Designing a minibinder against a Caudoviricetes TMhelix containing protein

The target is a TMhelix containing protein from unclassified Caudoviricetes.

Target sequence: MRTLVFITLLLNLTFQPHVVASTLTEDCKVRAETAKVLKMAYDKGLPKSQFLLVYQGSDEWNRSVRDIIHAIYRGDTDNVTASQLYDAVYSICLN

Starting binder sequence: DEEELKEILKEFYEEFEEMLEEGASEKDLLMFLFMVVNTLLKEALTNPEQREEAYNIAEKLSEDMFNSLGDVLEFFREAVSQ

The two are predicted to dock like this:
């Protein structure tokens, strides 16, 4: 019982939701580009409020993007470029 | 799906042209363009069928925004004509 249940859980963990023709790499590129674009807007002095409206919603993706917006606008990324932020977000997403 | 995205891009282009005709500031134009890019990126993540196309359009537009408004206008003309 325990071994069969464990094997079943492992098979479910390897069944990924890219039935809709998306991969982890594709998802991570979109997330990283989103962070890069928001950093670019911040560097040009644009306010955050309208971007928060684009990513309104209770799902994990919208919440994670709003967290990124808040981190950028409080200055956490002032020591990196938009391209460096892309690389950091992409690496974290893959891992 | 491509036709739907092209219709949305045409609406964005028409609004951008109207802002230019009204004499909108560079800051207002950039804000609008960043809103367009963010909308495309949200579409790319939430709609796997359009992900690659929406992502590529958003990436190209964001790069052109660094260069000039002329490059942005050329991008829109090409995007809506396809």
């Amino acid at each position: 019982m325990r071994t069969l249940v464990f094997i079943t859980l492992l098979l479910n963990l390897t069944f990924q939701p890219h039935v809709v023709a998306s991969t982890l790499t594709e998802d991570c590129k979109v997330r990283a580009e989103t962070a890069k674009v928001l950093k670019m807007a911040y560097d040009k002095g644009l306010p955050k409020s309208q971007f928060l409206l684009v990513y309104q919603g209770s799902d994990e993706w919208n919440r994670s993007v709003r967290d990124i917006i808040h981190a950028i606008y409080r200055g956490d990324t002032d020591n990196v470029t938009a391209s460096q932020l892309y690389d950091a977000v992409y690496s974290i997403c893959l891992n | 799906d491509e036709e739907e995205l092209k219709e949305i891009l045409k609406e964005f282009y028409e609004e951008f042209e109207e802002m230019l005709e009204e004499g909108a500031s560079e800051k207002d134009l950039l804000m609008f363009l960043f809103m367009v890019v963010n909308t495309l990126l949200k579409e790319a993540l939430t709609n796997p069928e359009q992900r690659e196309e929406a992502y590529n359009i958003a990436e190209k537009l964001s790069e052109d925004m660094f260069n000039s408004l002329g490059d942005v206008l050329e991008f829109f003309r090409e995007a809506v004509s396809q």

All structures and binding effects described here are computed predictions that only experiments could confirm.

1. The replacement M31→S, in the binder's second helix, ranks worse than the starting design. The methionine lies against target L46, P47, Q50 and F51, a largely nonpolar patch where a loop meets a helix. Serine forms a hydrogen bond to target Q50 but is too short to cover the rest, and binder K42 picks up a contact with target W61. The new interactions apparently do not repay the lost nonpolar coverage.

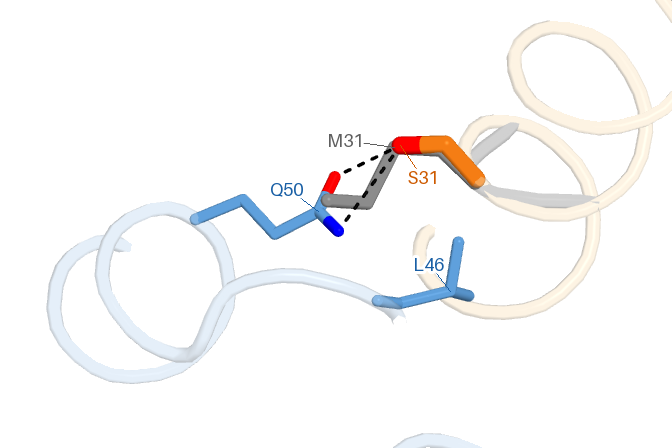
M31→S beside target L46 and Q50, with the old side chain in gray, the new one in orange and target residues in blue. Here and below, any dashes link polar atoms that lie close in one sampled model; the text goes by what most predictions agree on, which may be fewer bonds.

2. Combining N38→L and L41→W in the second helix also gives a worse ranking. Binder N38 touches target F51 and Y55 and is hydrogen-bonded to the tyrosine; leucine adds contact with target V37 and L38 but gives up the hydrogen bonding. Binder L41 spans target E33, T34 and V37, whereas the bulkier tryptophan meets only E33. The binder shifts, separating its M31 from target L46 and its A44 from target V30. Either replacement, or both, could be responsible.

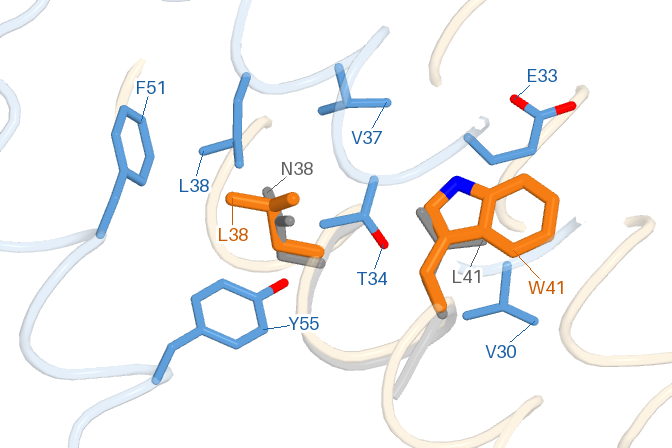
N38→L and L41→W with target V30, E33, T34, V37, L38, F51 and Y55.

3. With Y55→I in its third helix, the binder ranks worse. The tyrosine stretches across target K29, V30 and E33, while isoleucine reaches only V30. Binder A44 also loses target V30, and new contacts with target R2, F6 and L13 do not rescue the variant. An aromatic ring can rest on the hydrocarbon stems of lysine and glutamate as well as on a valine, which may be what the shorter, branched side chain lacks.

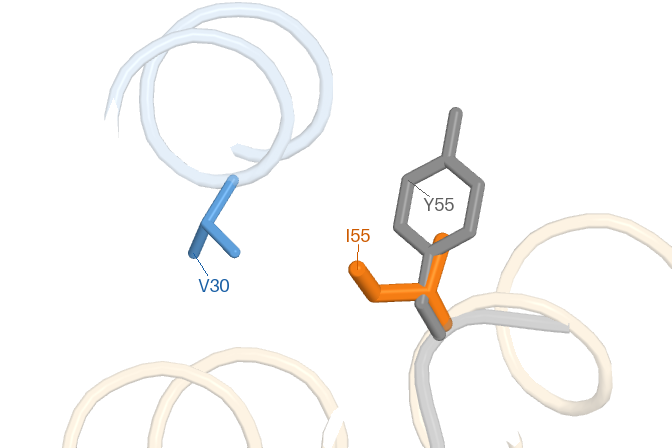
Y55→I next to target V30.

4. N38→M, made alone, leaves the ranking about the same. Methionine keeps the contacts with target F51 and Y55 and the backbone hydrogen bond to Y55, and extends to target T34, V37 and L38. Binder F32 also meets target F6. The side-chain hydrogen bond of the asparagine is gone, so the result suggests an even trade between polar bonding and wider nonpolar contact. The starting design remains the current lead.

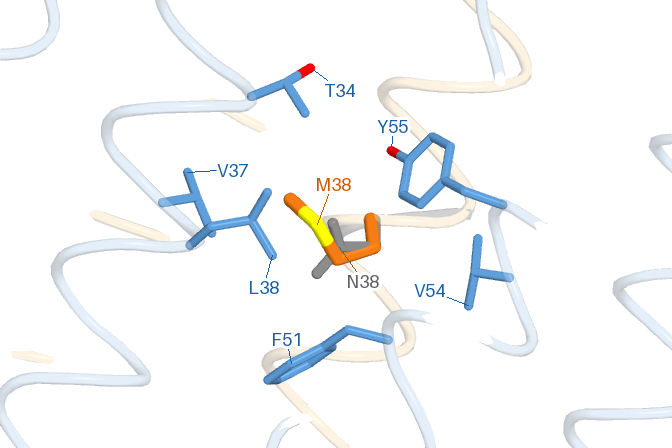
N38→M among target T34, V37, L38, F51, V54 and Y55.

5. A worse ranking follows F34→W in the second helix. The phenylalanine sits in a broad, mostly hydrophobic site made of target V37, M40, A41, K44, L46 and F51. Tryptophan retains only A41 and F51 of these and adds target L38. As the binder moves, its N38 loses the backbone hydrogen bond to target Y55, its L41 leaves target V37, and its A44 leaves target V30. The larger ring seems to fit only by displacing the helix that carries it.

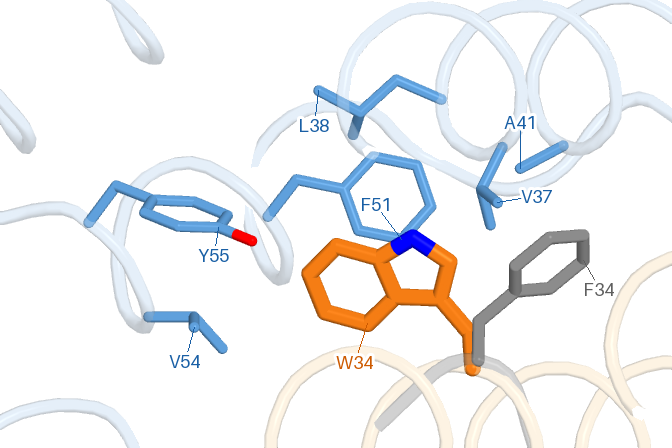
F34→W with target V37, L38, A41, F51, V54 and Y55.

6. The variant Y55→K ranks worse than the current lead. A lysine could in principle pair with target E33, but no such salt bridge appears. It touches only target V30, giving up the tyrosine's contacts with K29 and E33, and the binder settles differently, with its I8 and T39 against target L13. As with isoleucine, the likely cost is the loss of the ring's broad face.

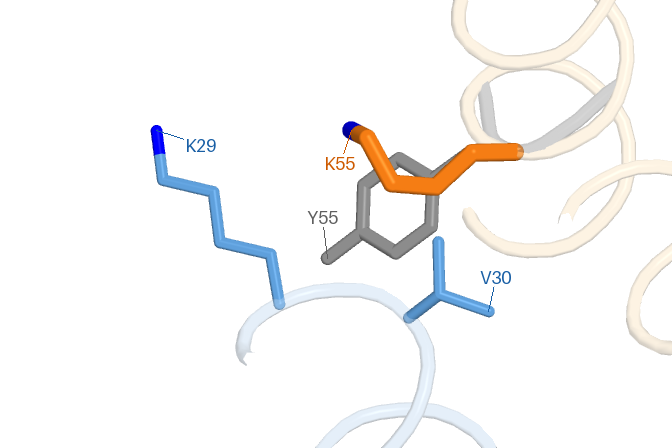
Y55→K near target K29 and V30.

7. L45→G, in the second helix, ranks better and becomes the current lead. The leucine rests on target V30 and W61, which glycine hardly reaches. Meanwhile binder K42 gains a hydrogen bond to the backbone of target Q56, in a loop. Removing a hydrophobic contact and placing glycine in a helix are both usually costly, so one possible reading is that the leucine crowds this spot and its removal lets the nearby lysine sit more favorably.

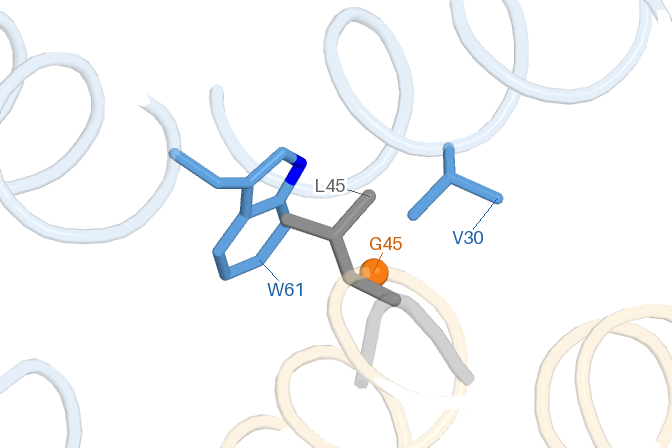
L45→G facing target V30 and W61.

8. Made on the new lead, Y55→Q ranks worse. Glutamine keeps the contact with target V30 and loses those with K29 and E33. Nonpolar, charged and neutral polar replacements have now all narrowed the footprint in the same way, which points to the size and flat shape of the tyrosine as the useful property.

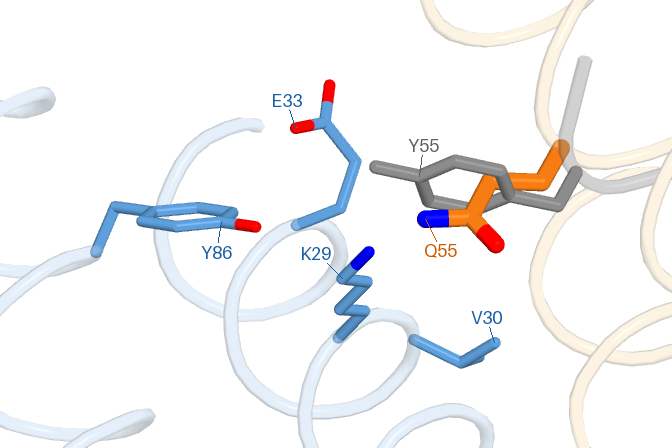
Y55→Q with target K29, V30, E33 and Y86.

9. Together, F12→K in the first helix and A44→S in the second rank far worse. In the current lead, binder F12 touches target F6 and binder A44 touches target V30; neither polar replacement holds a lasting contact. The binder changes position, its L41 comes away from target E33 and T34, and its K42 loses the bond to target Q56. A new hydrogen bond from binder Y55 to target K36 is not enough to compensate. Lost nonpolar contact is a plausible cause, but it cannot be assigned to either position.

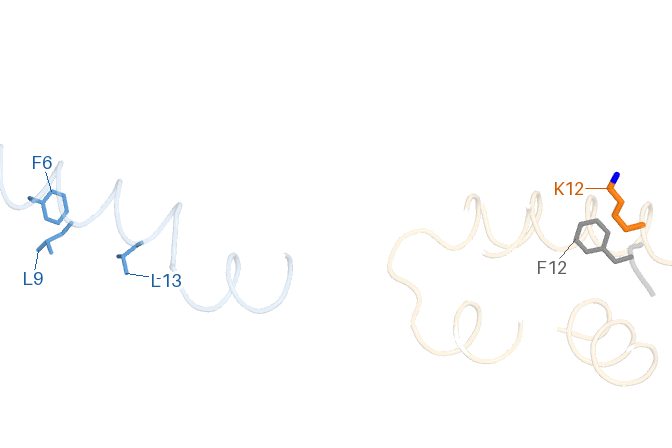
F12→K near target F6, L9 and L13.

10. The ranking is far worse for S62→W in the third helix. The serine lies just at the edge of contact with target E33, V37 and M40. With tryptophan, the complex cannot be modelled reliably, so there are no new contacts to interpret. The gap may simply be too narrow for so large a ring.

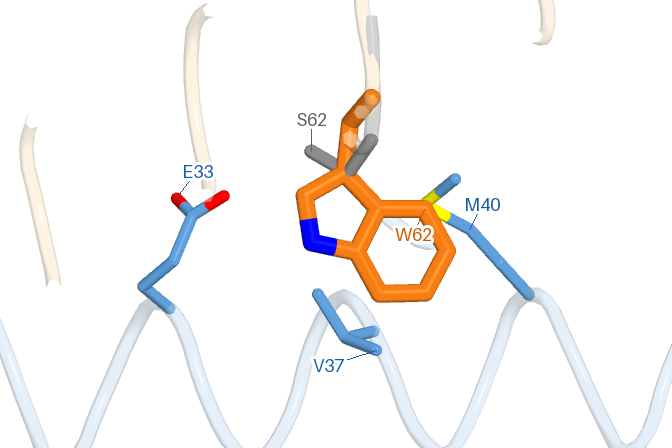
S62→W overlaid on the current lead's pose, beside target E33, V37 and M40.

11. K27→S paired with A44→K, both in the second helix, ranks far worse. Binder K27 leans on target L46, which the short serine only grazes. At binder position 44, lysine loses the alanine's contact with target V30 and finds no stable partner. Binder R51 also parts from target V30, and binder P48 from target V20. Both ends of the helix lose contact, and the contribution of each replacement is unresolved.

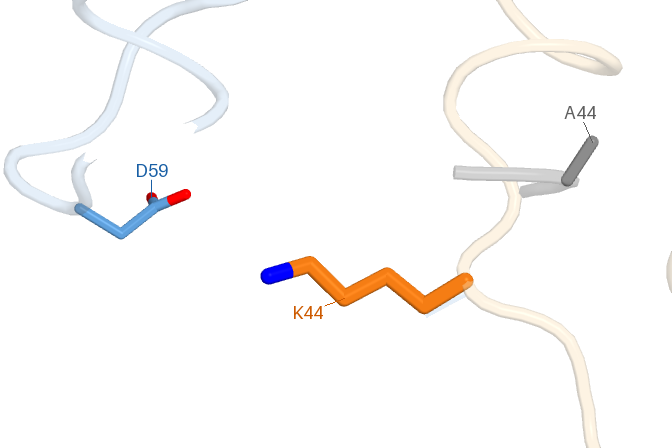
A44→K near target D59.

12. Introducing E22→W in the first helix and K42→Y in the second makes the design rank far worse. Binder E22 forms a salt bridge with target R2, which tryptophan reduces to a simple contact. Binder K42 touches target T14, V54, Y55 and W61 and donates hydrogen bonds to the backbone of V54 and Q56. Tyrosine keeps only the contacts with V54 and Y55. A flexible chain ending in an ammonium group is well suited to reaching backbone carbonyls, although the lost salt bridge may also contribute to the decline.

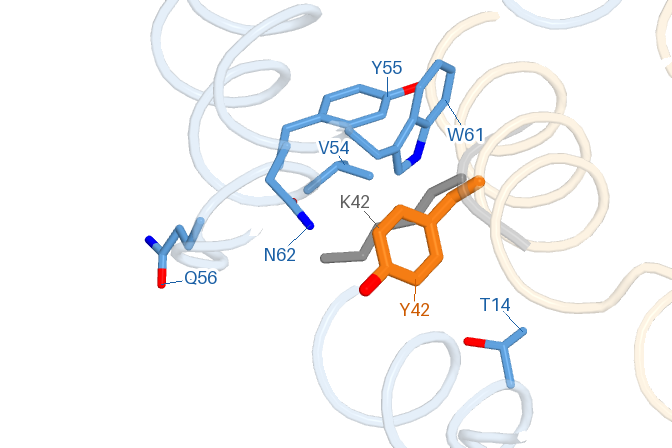
K42→Y with target T14, V54, Y55, Q56, W61 and N62.

13. M35→H, in the second helix, ranks worse. Methionine fits against target F6, Q50, F51 and V54, while histidine makes only a glancing contact with V54. In the altered pose, binder F34 exchanges target M40, A41 and K44 for L38, and binder K27 and L30 meet target P47 and L46, respectively. The rigid, more polar ring appears unable to follow this surface as methionine does, and the disturbance spreads to its neighbor.

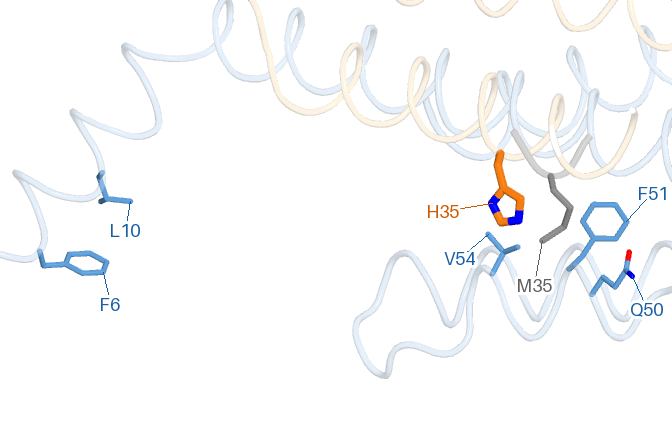
M35→H among target F6, L10, Q50, F51 and V54.

14. The second-helix pair K27→M and T46→A ranks far worse. Although methionine is the more hydrophobic residue, it fails to keep the lysine's contact with target L46. Binder T46 lightly brushes target H18, W61 and N62, whereas alanine only skims target P17, and the hydrogen bond from binder K42 to target Q56 disappears. These losses may matter, but they do not clearly account for so large a drop or show which replacement causes it.

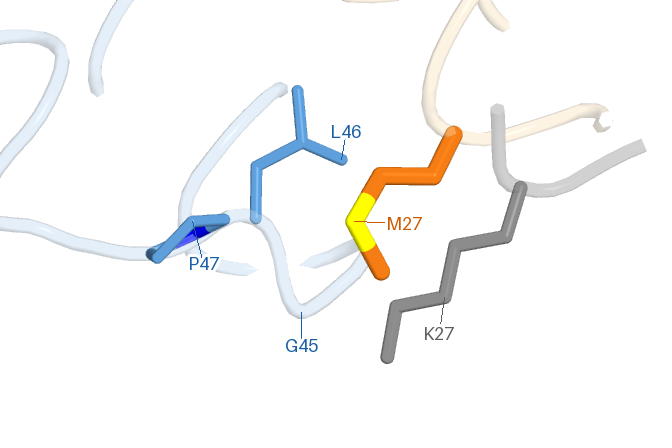
K27→M beside target G45, L46 and P47.

15. With I8→M in the first helix and E43→V in the second, the design ranks better, and both replacements pass into the current lead. Binder I8 touches target L13 and binder E43 approaches it only faintly; neither new side chain has a persistent target contact. Binder F34 also loses its contact with target K44. The contacts do not explain the gain, and neither replacement can be credited alone.

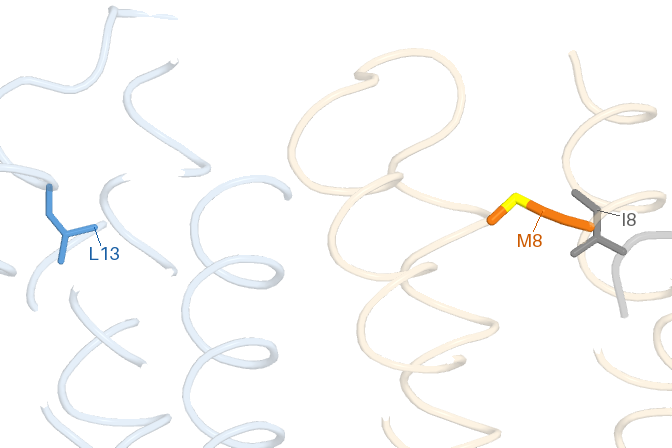
I8→M near target L13.

16. F75→L, in the binder's fourth helix, makes no appreciable difference to the ranking. Neither side chain engages the target consistently, which fits a conservative change away from the interface. A hydrogen bond appears between binder S62 and target E33 without evident benefit, and the current lead is kept.

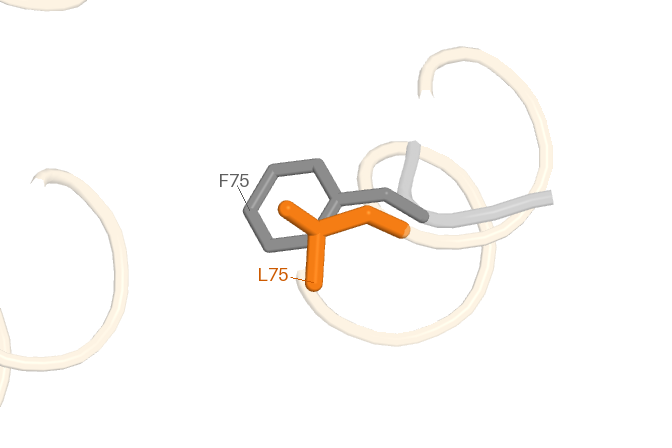
F75→L, with no target residue close enough to be drawn.

17. For V37→F in the second helix, the ranking is far worse. Binder V37 meets target V37, and phenylalanine extends that contact to target E33 and T34. The pose changes, however, and binder F34 loses target M40, A41 and L46 while gaining L38. Binder E26 forms a salt bridge with target K44 and binder L30 reaches target L46, without making up the difference. The added bulk probably levers F34 out of its hydrophobic site.

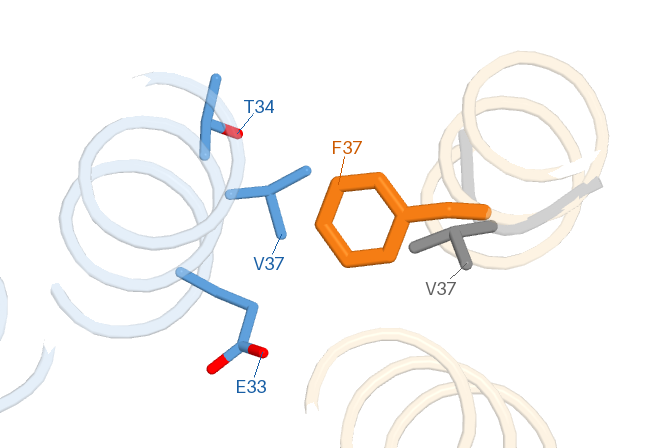
V37→F against target E33, T34 and V37.

The best design overall carries I8→M, E43→V and L45→G. It ranks far better than the starting design, and its interface is predicted with confidence.

Final binder sequence: DEEELKEMLKEFYEEFEEMLEEGASEKDLLMFLFMVVNTLLKVAGTNPEQREEAYNIAEKLSEDMFNSLGDVLEFFREAVSQ

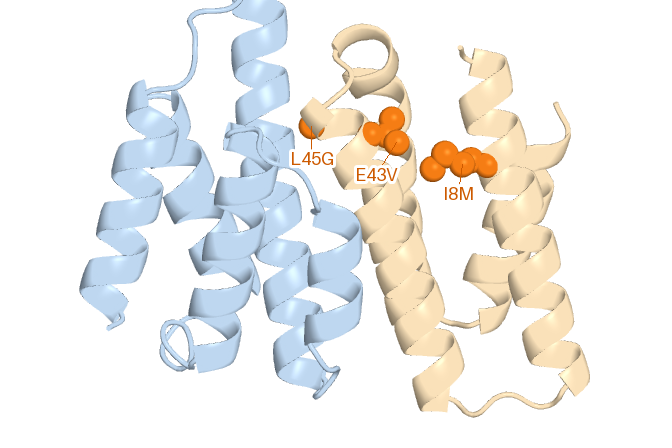
The final complex, with the target in pale blue, the binder in pale orange and the side chains that differ from the start as orange spheres.

The predictions favor a binder whose second helix lays closely fitted nonpolar side chains along the target. Binder F34 occupies the site around target V37, M40, A41, L46 and F51, flanked by flexible methionines at binder positions 31 and 35 that cover target L46, Q50, F51 and V54. Binder position 38 accepts asparagine or methionine against target F51 and Y55. On the third helix, binder Y55 supplies the broad aromatic face preferred over target K29, V30 and E33.

Small side chains are favored where space seems limited: valine at binder position 37, glycine at 45 and serine at 62. Binder K42, which bonds to the backbone of target V54 and Q56, is worth keeping, as are binder K27, L41, A44 and T46, although all were changed only in pairs. The favorable M8 and V43 likewise come as a pair. The changes to avoid, according to the predictions, are larger rings at binder positions 34, 37 and 62, polar replacements for the two interface methionines, and nonaromatic replacements for binder Y55.